# Substitutions in an antibody Fv against a Xanthocytophaga SH3 beta-barrel protein

The target, an SH3 beta-barrel fold-containing protein from Xanthocytophaga: MKALSNFRLLVMQKAWNLVKETGITLAQALKDAWALVKLQAVKALMKLGAVLVTFRKVDGTVTTRKATRKMDLIPAEKHPKYPARENEYIWVLPFFDTEKQAWRSLKAENLISFSIL

The starting Fv, heavy and light variable domains: VH: QVQLVQSGAEVKKPGSSVKVSCKASGYTFSGYAISWVRQAPGQGLEWIGGIIPVFDQTNYNAKFQGRVTITVDKSTTTAYMELSSLRSEDTAVYFCARGKDKYRIDYMAVWGQGTTVTVSS VL: DIQMTQSPSSLSASVGDRVTITCKASQSIEDDLAWYQQKPGKAPKFLIYAARKLASGVPDRFSGSGSGTDFTLTISSLQPEDFATYFCQQSYDGLFTFGQGTKLEIK

Modelled complex:
Amino acid sequence: MKALSNFRLLVMQKAWNLVKETGITLAQALKDAWALVKLQAVKALMKLGAVLVTFRKVDGTVTTRKATRKMDLIPAEKHPKYPARENEYIWVLPFFDTEKQAWRSLKAENLISFSIL
Amino acid sequence: QVQLVQSGAEVKKPGSSVKVSCKASGYTFSGYAISWVRQAPGQGLEWIGGIIPVFDQTNYNAKFQGRVTITVDKSTTTAYMELSSLRSEDTAVYFCARGKDKYRIDYMAVWGQGTTVTVSS
Amino acid sequence: DIQMTQSPSSLSASVGDRVTITCKASQSIEDDLAWYQQKPGKAPKFLIYAARKLASGVPDRFSGSGSGTDFTLTISSLQPEDFATYFCQQSYDGLFTFGQGTKLEIK
């Protein structure tokens, strides 16, 4: 309840700011704000463990990947050379695909759904 | 017409800081990312970081080890990049660039003219 | 880190020639690739995004192809104004790595 209520508040705050700052329609601002808030929620969950993410690839196909940003779940030789700052990766989110054993990125507009394992 | 106009050339001593400005016009400033890219003499292009003004959120290339700060002034539609603890290796042309699509920091569609920063004793 | 390797590093060609420049990624980047043109003393100019889509105002003699690891920029009929250095750039992992550049000289 509180976590869902926080998402709705964040989406509304970001949507109103987008309308004010960029002049887009409220309908478009809600779509963009929701994509942003969902990606940030996924980022937070990936720091805690593995997350199943479903997203649209560039070729239009849909895929599901087991993704993480928790360093214990990532082989040491594949760790980023430098840690990301807290406010990085807003619209494009790098994640480690635990099955393919490689980094890739997830763009906010392509995220369809996610679930905790 | 989208235009990015940068501040003039700078000559700096090692250990000092430089702050380069990028005045944007011809579009809704807050909606598009501004990236900073540098090019050392005879070298390729290197992404430094960027900002999405509407979110006041920044992304940085970690190579710069916390030496870089990117900011905006929405009232003057101007972006700034400040690089501290300058070294001779920081001698380069510094470009600002606007992203292609709203909110997205990838693809640098429009570029400023560049600002030459020379670091020498 | 994803490394982007361009070839050749330089070439000379005549007006009217078909020119091909390649870019190879050290891992699959799908279609997350852009091409830029840079003339001496000038800022880069955005040419191609998503591996194959022309940026606004770019002449249709420019084209891009490829996906995964191997990418090609083609100029179908070289013009005098196409003398420049060309860069590829990946955006797949959020680090925006550029290739080292290909210098195109017009004879």

In the starting model, the heavy chain covered a helical patch around target L18, E21 and T22 and a target loop running from Y82 to W91. The light chain met target V58 and a basic strand carrying R104, S105 and K107.

Numbering is sequential along each chain, and binder residues are marked heavy or light. All structures were computed, and each effect reflects a prediction model's rating of the interface rather than a measurement. Each candidate was compared with the reference, the best design up to that point.

## Heavy I52F+T58N+N59K

Heavy I52 had no stable contact, heavy T58 hydrogen-bonded to target N87, and heavy N59 lay against target E88. The candidate ranked far worse. It could not be placed reliably on the target, so no single substitution could be blamed.

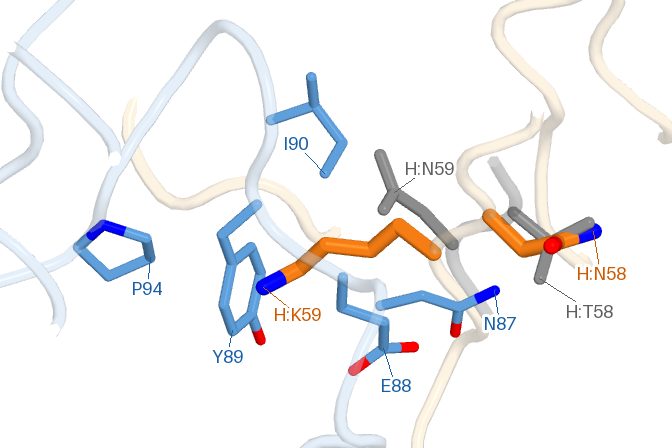
Heavy N59K and T58N are overlaid on the earlier pose near target N87, E88 and Y89, with old side chains gray, new ones orange and target residues blue. Only one of the repeated predictions is pictured each time, with dashes for its possible hydrogen bonds; some don't hold up in repeat predictions, and the text doesn't count them.

## Heavy Y103L

In CDR-H3, heavy Y103 touched target L18, D32 and W91 and hydrogen-bonded to that aspartate. Leucine ranked better and entered the reference. It kept the L18 contact and made a backbone hydrogen bond to W91, while heavy I52 and K102 gained contacts with target I90 and T22. The smaller side chain may have let the loop settle closer.

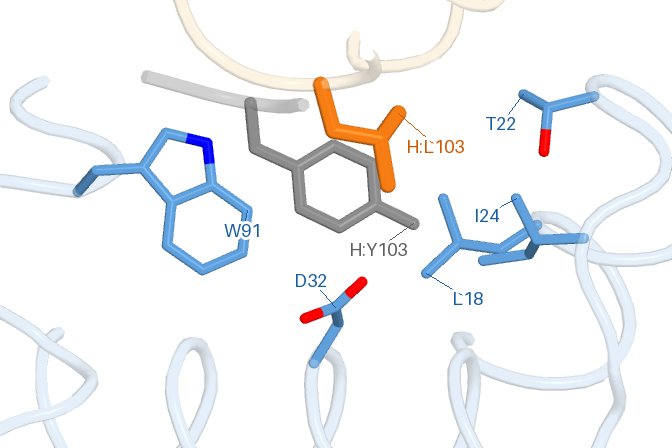
Heavy Y103L is shown with target L18, D32 and W91.

## Heavy T28E+N59P + light D32E

Heavy T28 rested on target T22, heavy N59 touched target N87 and bonded to the E88 backbone, and light D32 formed a salt bridge with target K107. The combination was computed to be strongly unfavorable. No dependable pose emerged; proline may have distorted CDR-H2, but it was not tested alone.

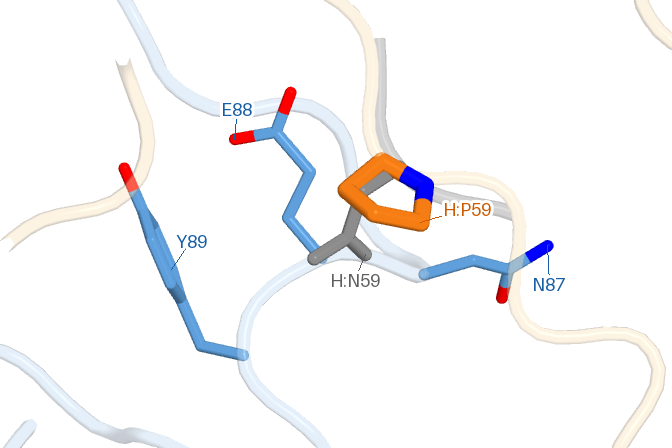
Heavy N59P appears beside target N87, E88 and Y89.

## Heavy K102Y

Heavy K102 donated a hydrogen bond to the backbone of target T22. Tyrosine was predicted to weaken binding greatly, and the pose became uncertain. A flexible, positively charged side chain probably suited that carbonyl better than a rigid ring.

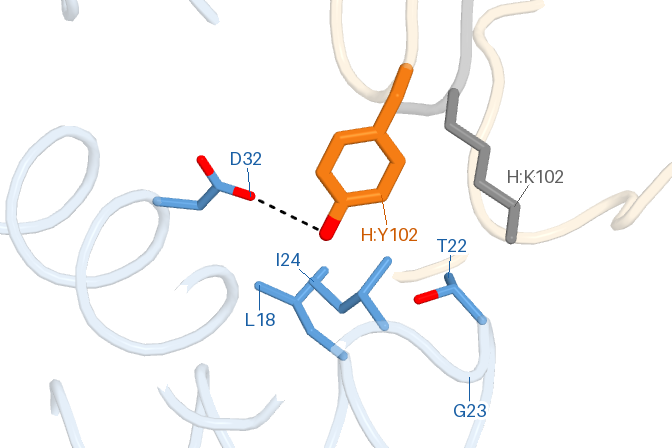
Heavy K102Y is shown near target T22, G23 and I24.

## Light Y92K

Light Y92, in CDR-L3, lay against target R104 and S105 and hydrogen-bonded with the latter. Lysine ranked about the same and was not kept. It made no lasting contact, but heavy I105 engaged target Y89 and light D93 met target V92, perhaps offsetting the loss.

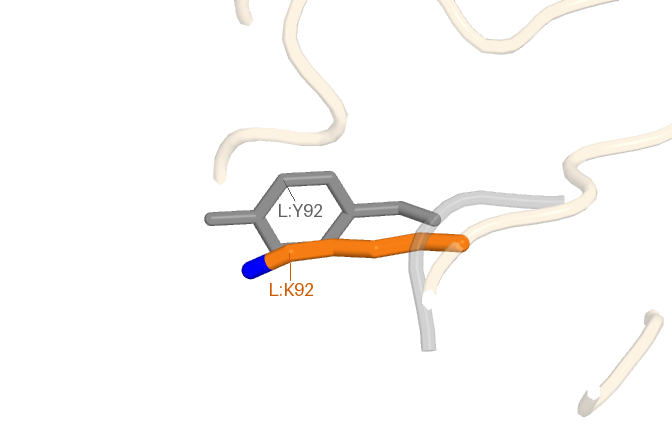
Light Y92K is shown with the old binder overlaid on the new pose and no target residue close enough to draw.

## Heavy N59S

Heavy N59 contacted target N87 and the backbone of E88. Serine was computed to be roughly neutral, leaving the reference unchanged. It preserved the hydrogen bond to E88, suggesting that the packing against N87 was dispensable.

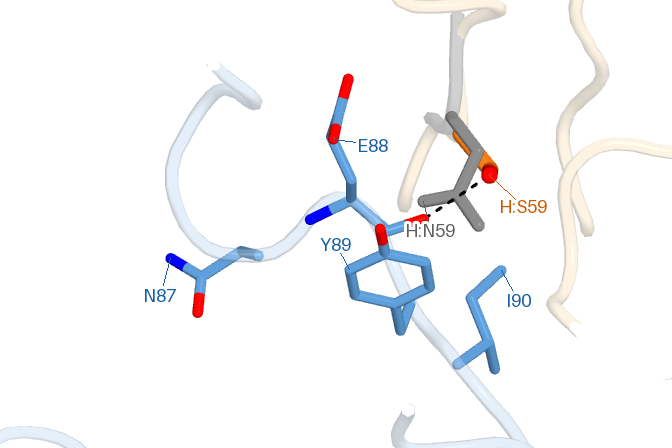
Heavy N59S appears with target N87, E88, Y89 and I90.

## Heavy R104Y + light D32F+G94Q

Heavy R104 leaned on target W91, light D32 paired with target K107, and light G94 grazed target V92. This candidate ranked far worse and had no reliable pose. Phenylalanine could not have kept the salt bridge, though either of the other substitutions may also have mattered.

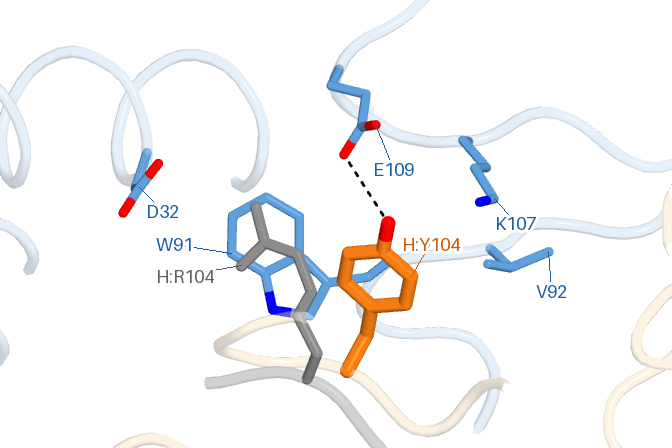
Heavy R104Y is shown with target W91, K107 and E109.

## Light G94M

Light G94, which only brushed target V92, was next changed alone. Methionine was computed to be highly unfavorable. It gained no firmer contact with V92, and heavy I52 and light D1 lost their contacts with target I90 and K81. CDR-L3 may have needed glycine's small size or backbone freedom.

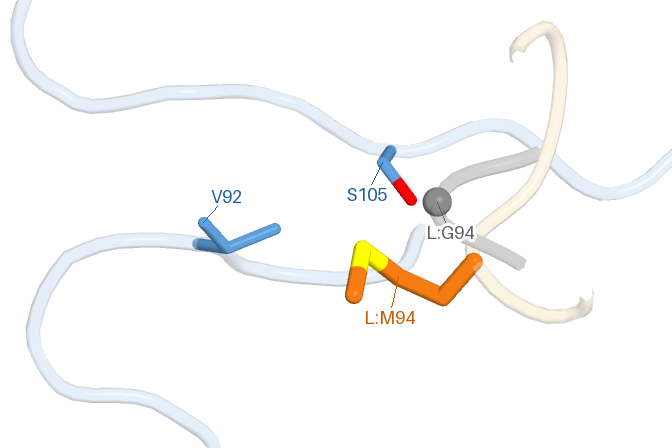
Light G94M appears near target V92 and S105, with the old binder overlaid on the new pose.

## Heavy G99N

Heavy G99, at the start of CDR-H3, had no consistent target contact. The ranking hardly moved, and the reference stood. Asparagine found no partner either, as expected for a position outside the interface.

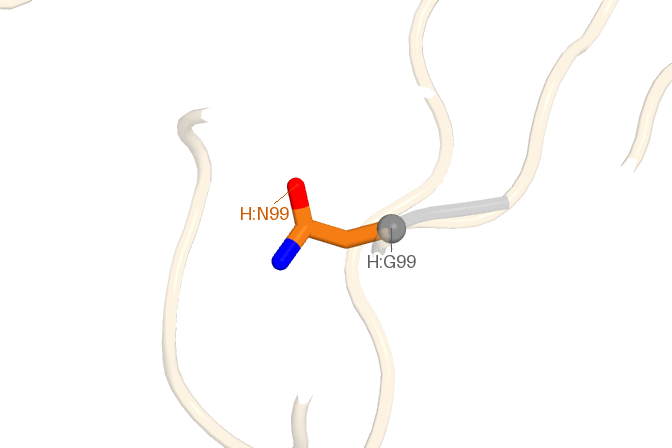
Heavy G99N is shown with no target residue near enough to draw.

## Heavy R104L + light Y92Q

Heavy R104 touched target W91, while light Y92 engaged target R104 and S105. The pair was predicted to weaken binding sharply, and no clear pose remained. Since light position 92 had tolerated lysine, losing the heavy arginine was the likelier cause, although this was not isolated.

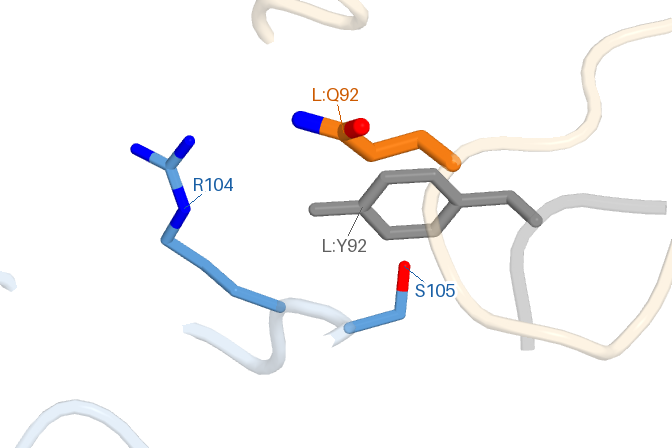
Light Y92Q appears beside target R104 and S105.

## Heavy L103M

Heavy L103 contacted target L18 and bonded through its backbone to target W91. Methionine ranked worse. It kept both interactions and also reached target D32, as tyrosine had. Both ranked below leucine, suggesting a preference for a compact hydrophobic group that stopped short of the aspartate.

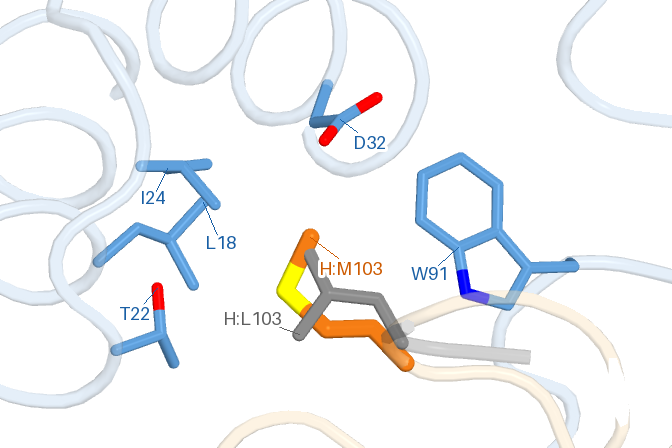
Heavy L103M is shown with target L18, D32 and W91.

## Heavy G31T+V54S + light D93L

Heavy V54 nestled against target L18, E21 and T22. Heavy G31 only grazed target T22, and light D93 skimmed target Y89, V92, P94 and S105. The set was computed to be unfavorable. The Fv adopted another pose, with heavy T31 and S54 at target N6 and F7, and light L93 around target M71 and I74. Losing valine's packing may have encouraged the move, as may the new leucine.

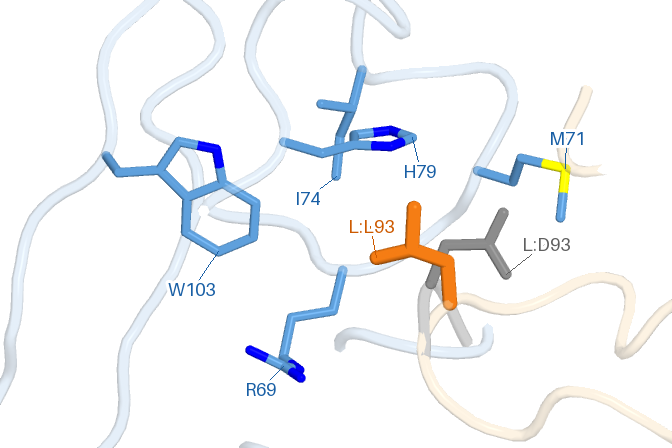
Light D93L appears with target R69, M71, I74 and H79, with the old binder overlaid on the new pose.

## Heavy I105M + light E30R

Heavy I105 had no stable contact, and light E30 touched target V58 and formed a salt bridge with target R104. The pair was predicted to strengthen binding and became the reference. Heavy M105 packed against target Y89 and made a backbone hydrogen bond to it, and heavy N59 and D106 also engaged Y89. Light R30 traded the salt bridge for a bond to the target S105 backbone, close to the like charge of K107. The gains around Y89 plausibly outweighed that repulsion, but neither substitution was tested alone.

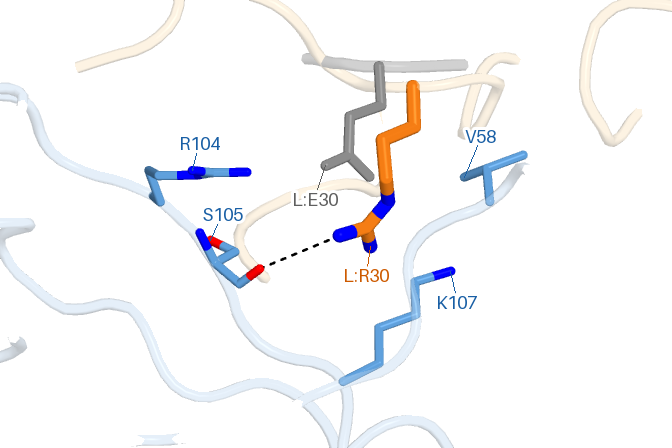
Light E30R is shown with target V58, R104, S105 and K107.

## Heavy I52L+K102F

Heavy I52 lay on target I90, and heavy K102 touched target I24 and bonded to the T22 backbone. The candidate ranked far worse. In its altered pose, heavy L52 met target L48, and heavy F102 met target F7, L10 and V37. As with tyrosine, replacing the lysine with a ring may have removed an anchor.

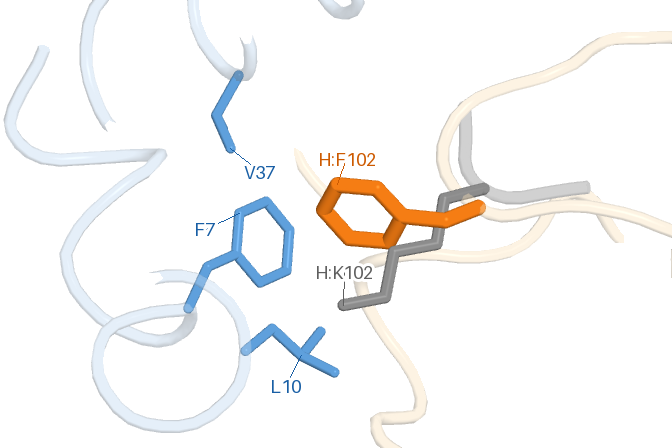
Heavy K102F appears with target F7, L10 and V37, with the old binder overlaid on the new pose.

## Heavy V54N

Heavy V54, in CDR-H2, fitted against target L18, E21 and T22. Asparagine was computed to be very unfavorable. It lost the L18 contact, and heavy K102 lost its bond to T22. A polar amide was probably a poor partner for the target leucine.

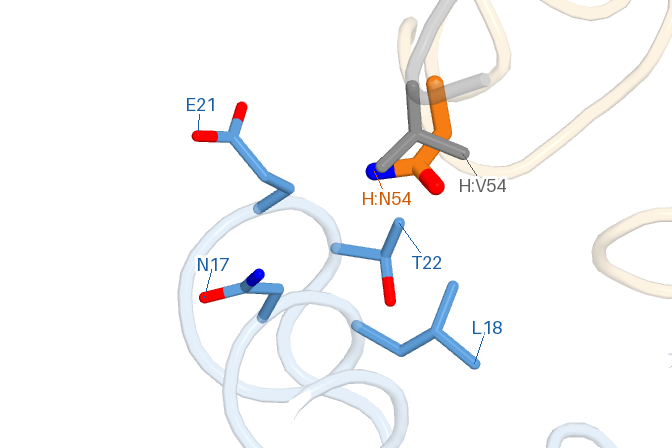
Heavy V54N is shown with target N17, L18, E21 and T22.

## Heavy F55L+N59G + light Y92F

Heavy F55 sat among target L18, L36, I90 and W91, heavy N59 engaged target E88 and Y89, and light Y92 met target R104 and S105. The combination ranked worse. Heavy L55 retained only L36, heavy G59 made just glancing contact, and light F92 shifted to target V58 and K107. Heavy M105 and D106 also let go of Y89. Thinner hydrophobic packing probably contributed, though the three effects could not be separated.

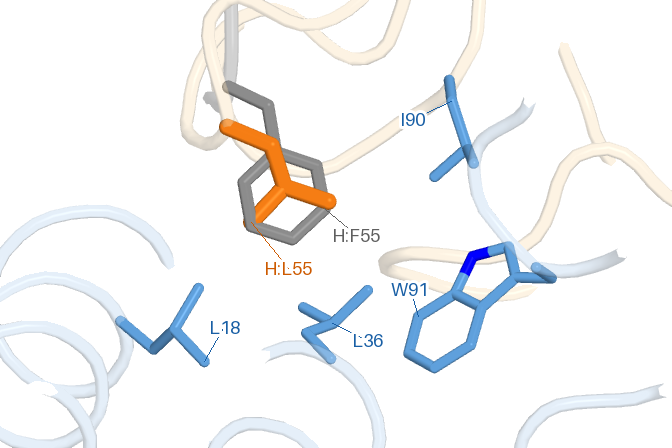
Heavy F55L appears among target L18, L36, I90 and W91.

## Heavy Q57N+M108F + light R30E

Heavy Q57 touched target I90 and bonded to the E88 backbone, heavy M108 had no steady contact, and light R30 met target V58, S105 and K107. The candidate ranked better and became the reference. Heavy N57 added a hydrogen bond to the I90 backbone, light E30 regained its salt bridge with target R104, and heavy F108 stayed off the target. Better hydrogen bonding and charge pairing were both plausible reasons, with neither isolated.

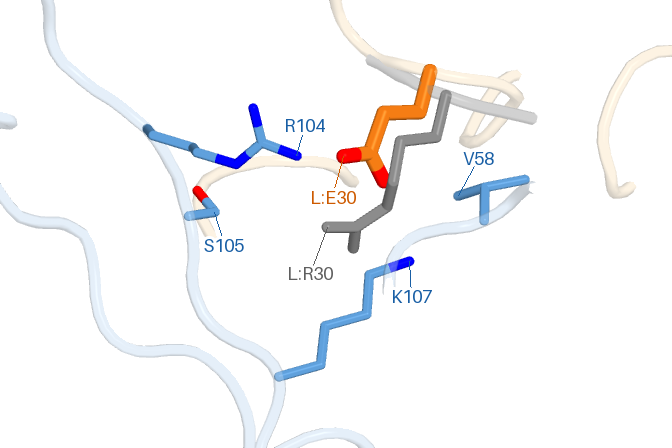
Light R30E is shown with target V58, R104, S105 and K107.

## The final design: heavy Q57N+Y103L+I105M+M108F

This last reference was the best overall. It ranked far better than the start and had a confidently predicted interface, with the light chain back at its starting sequence.

The final Fv: VH: QVQLVQSGAEVKKPGSSVKVSCKASGYTFSGYAISWVRQAPGQGLEWIGGIIPVFDNTNYNAKFQGRVTITVDKSTTTAYMELSSLRSEDTAVYFCARGKDKLRMDYFAVWGQGTTVTVSS VL: DIQMTQSPSSLSASVGDRVTITCKASQSIEDDLAWYQQKPGKAPKFLIYAARKLASGVPDRFSGSGSGTDFTLTISSLQPEDFATYFCQQSYDGLFTFGQGTKLEIK

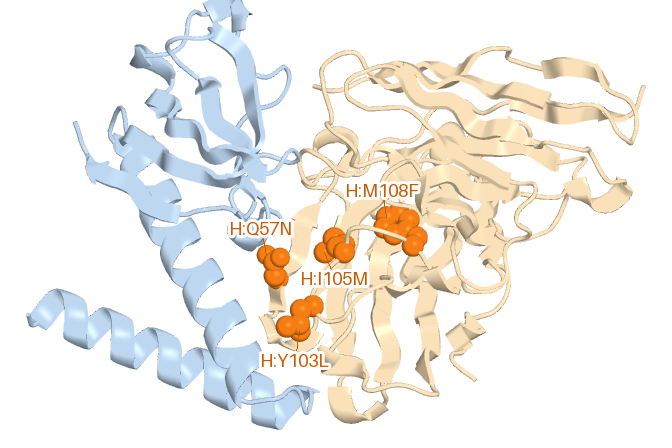
The whole final complex is shown with the target pale blue, the binder pale orange and side chains that differ from the start as orange spheres.

## What this target wanted from a binder

The predictions favored a hydrophobic center around target L18, I90 and W91, with valine at heavy 54, phenylalanine at heavy 55 and a compact leucine at heavy 103. Beside it, they favored lysine at heavy 102 to bond with the target T22 backbone. Along target E88 to W91, the best design used asparagine at heavy 57 for hydrogen bonds, and methionine at heavy 105 and arginine at heavy 104 for packing. Acidic light E30 and D32 matched target R104 and K107. The evidence for these loop and strand partners, and for heavy F55, came only from combined substitutions.

The predictions argued against a polar residue at heavy 54, an aromatic ring at heavy 102, longer side chains at heavy 103 and bulk at light 94. Heavy N59S, heavy G99N and light Y92K were tolerated but brought no predicted gain.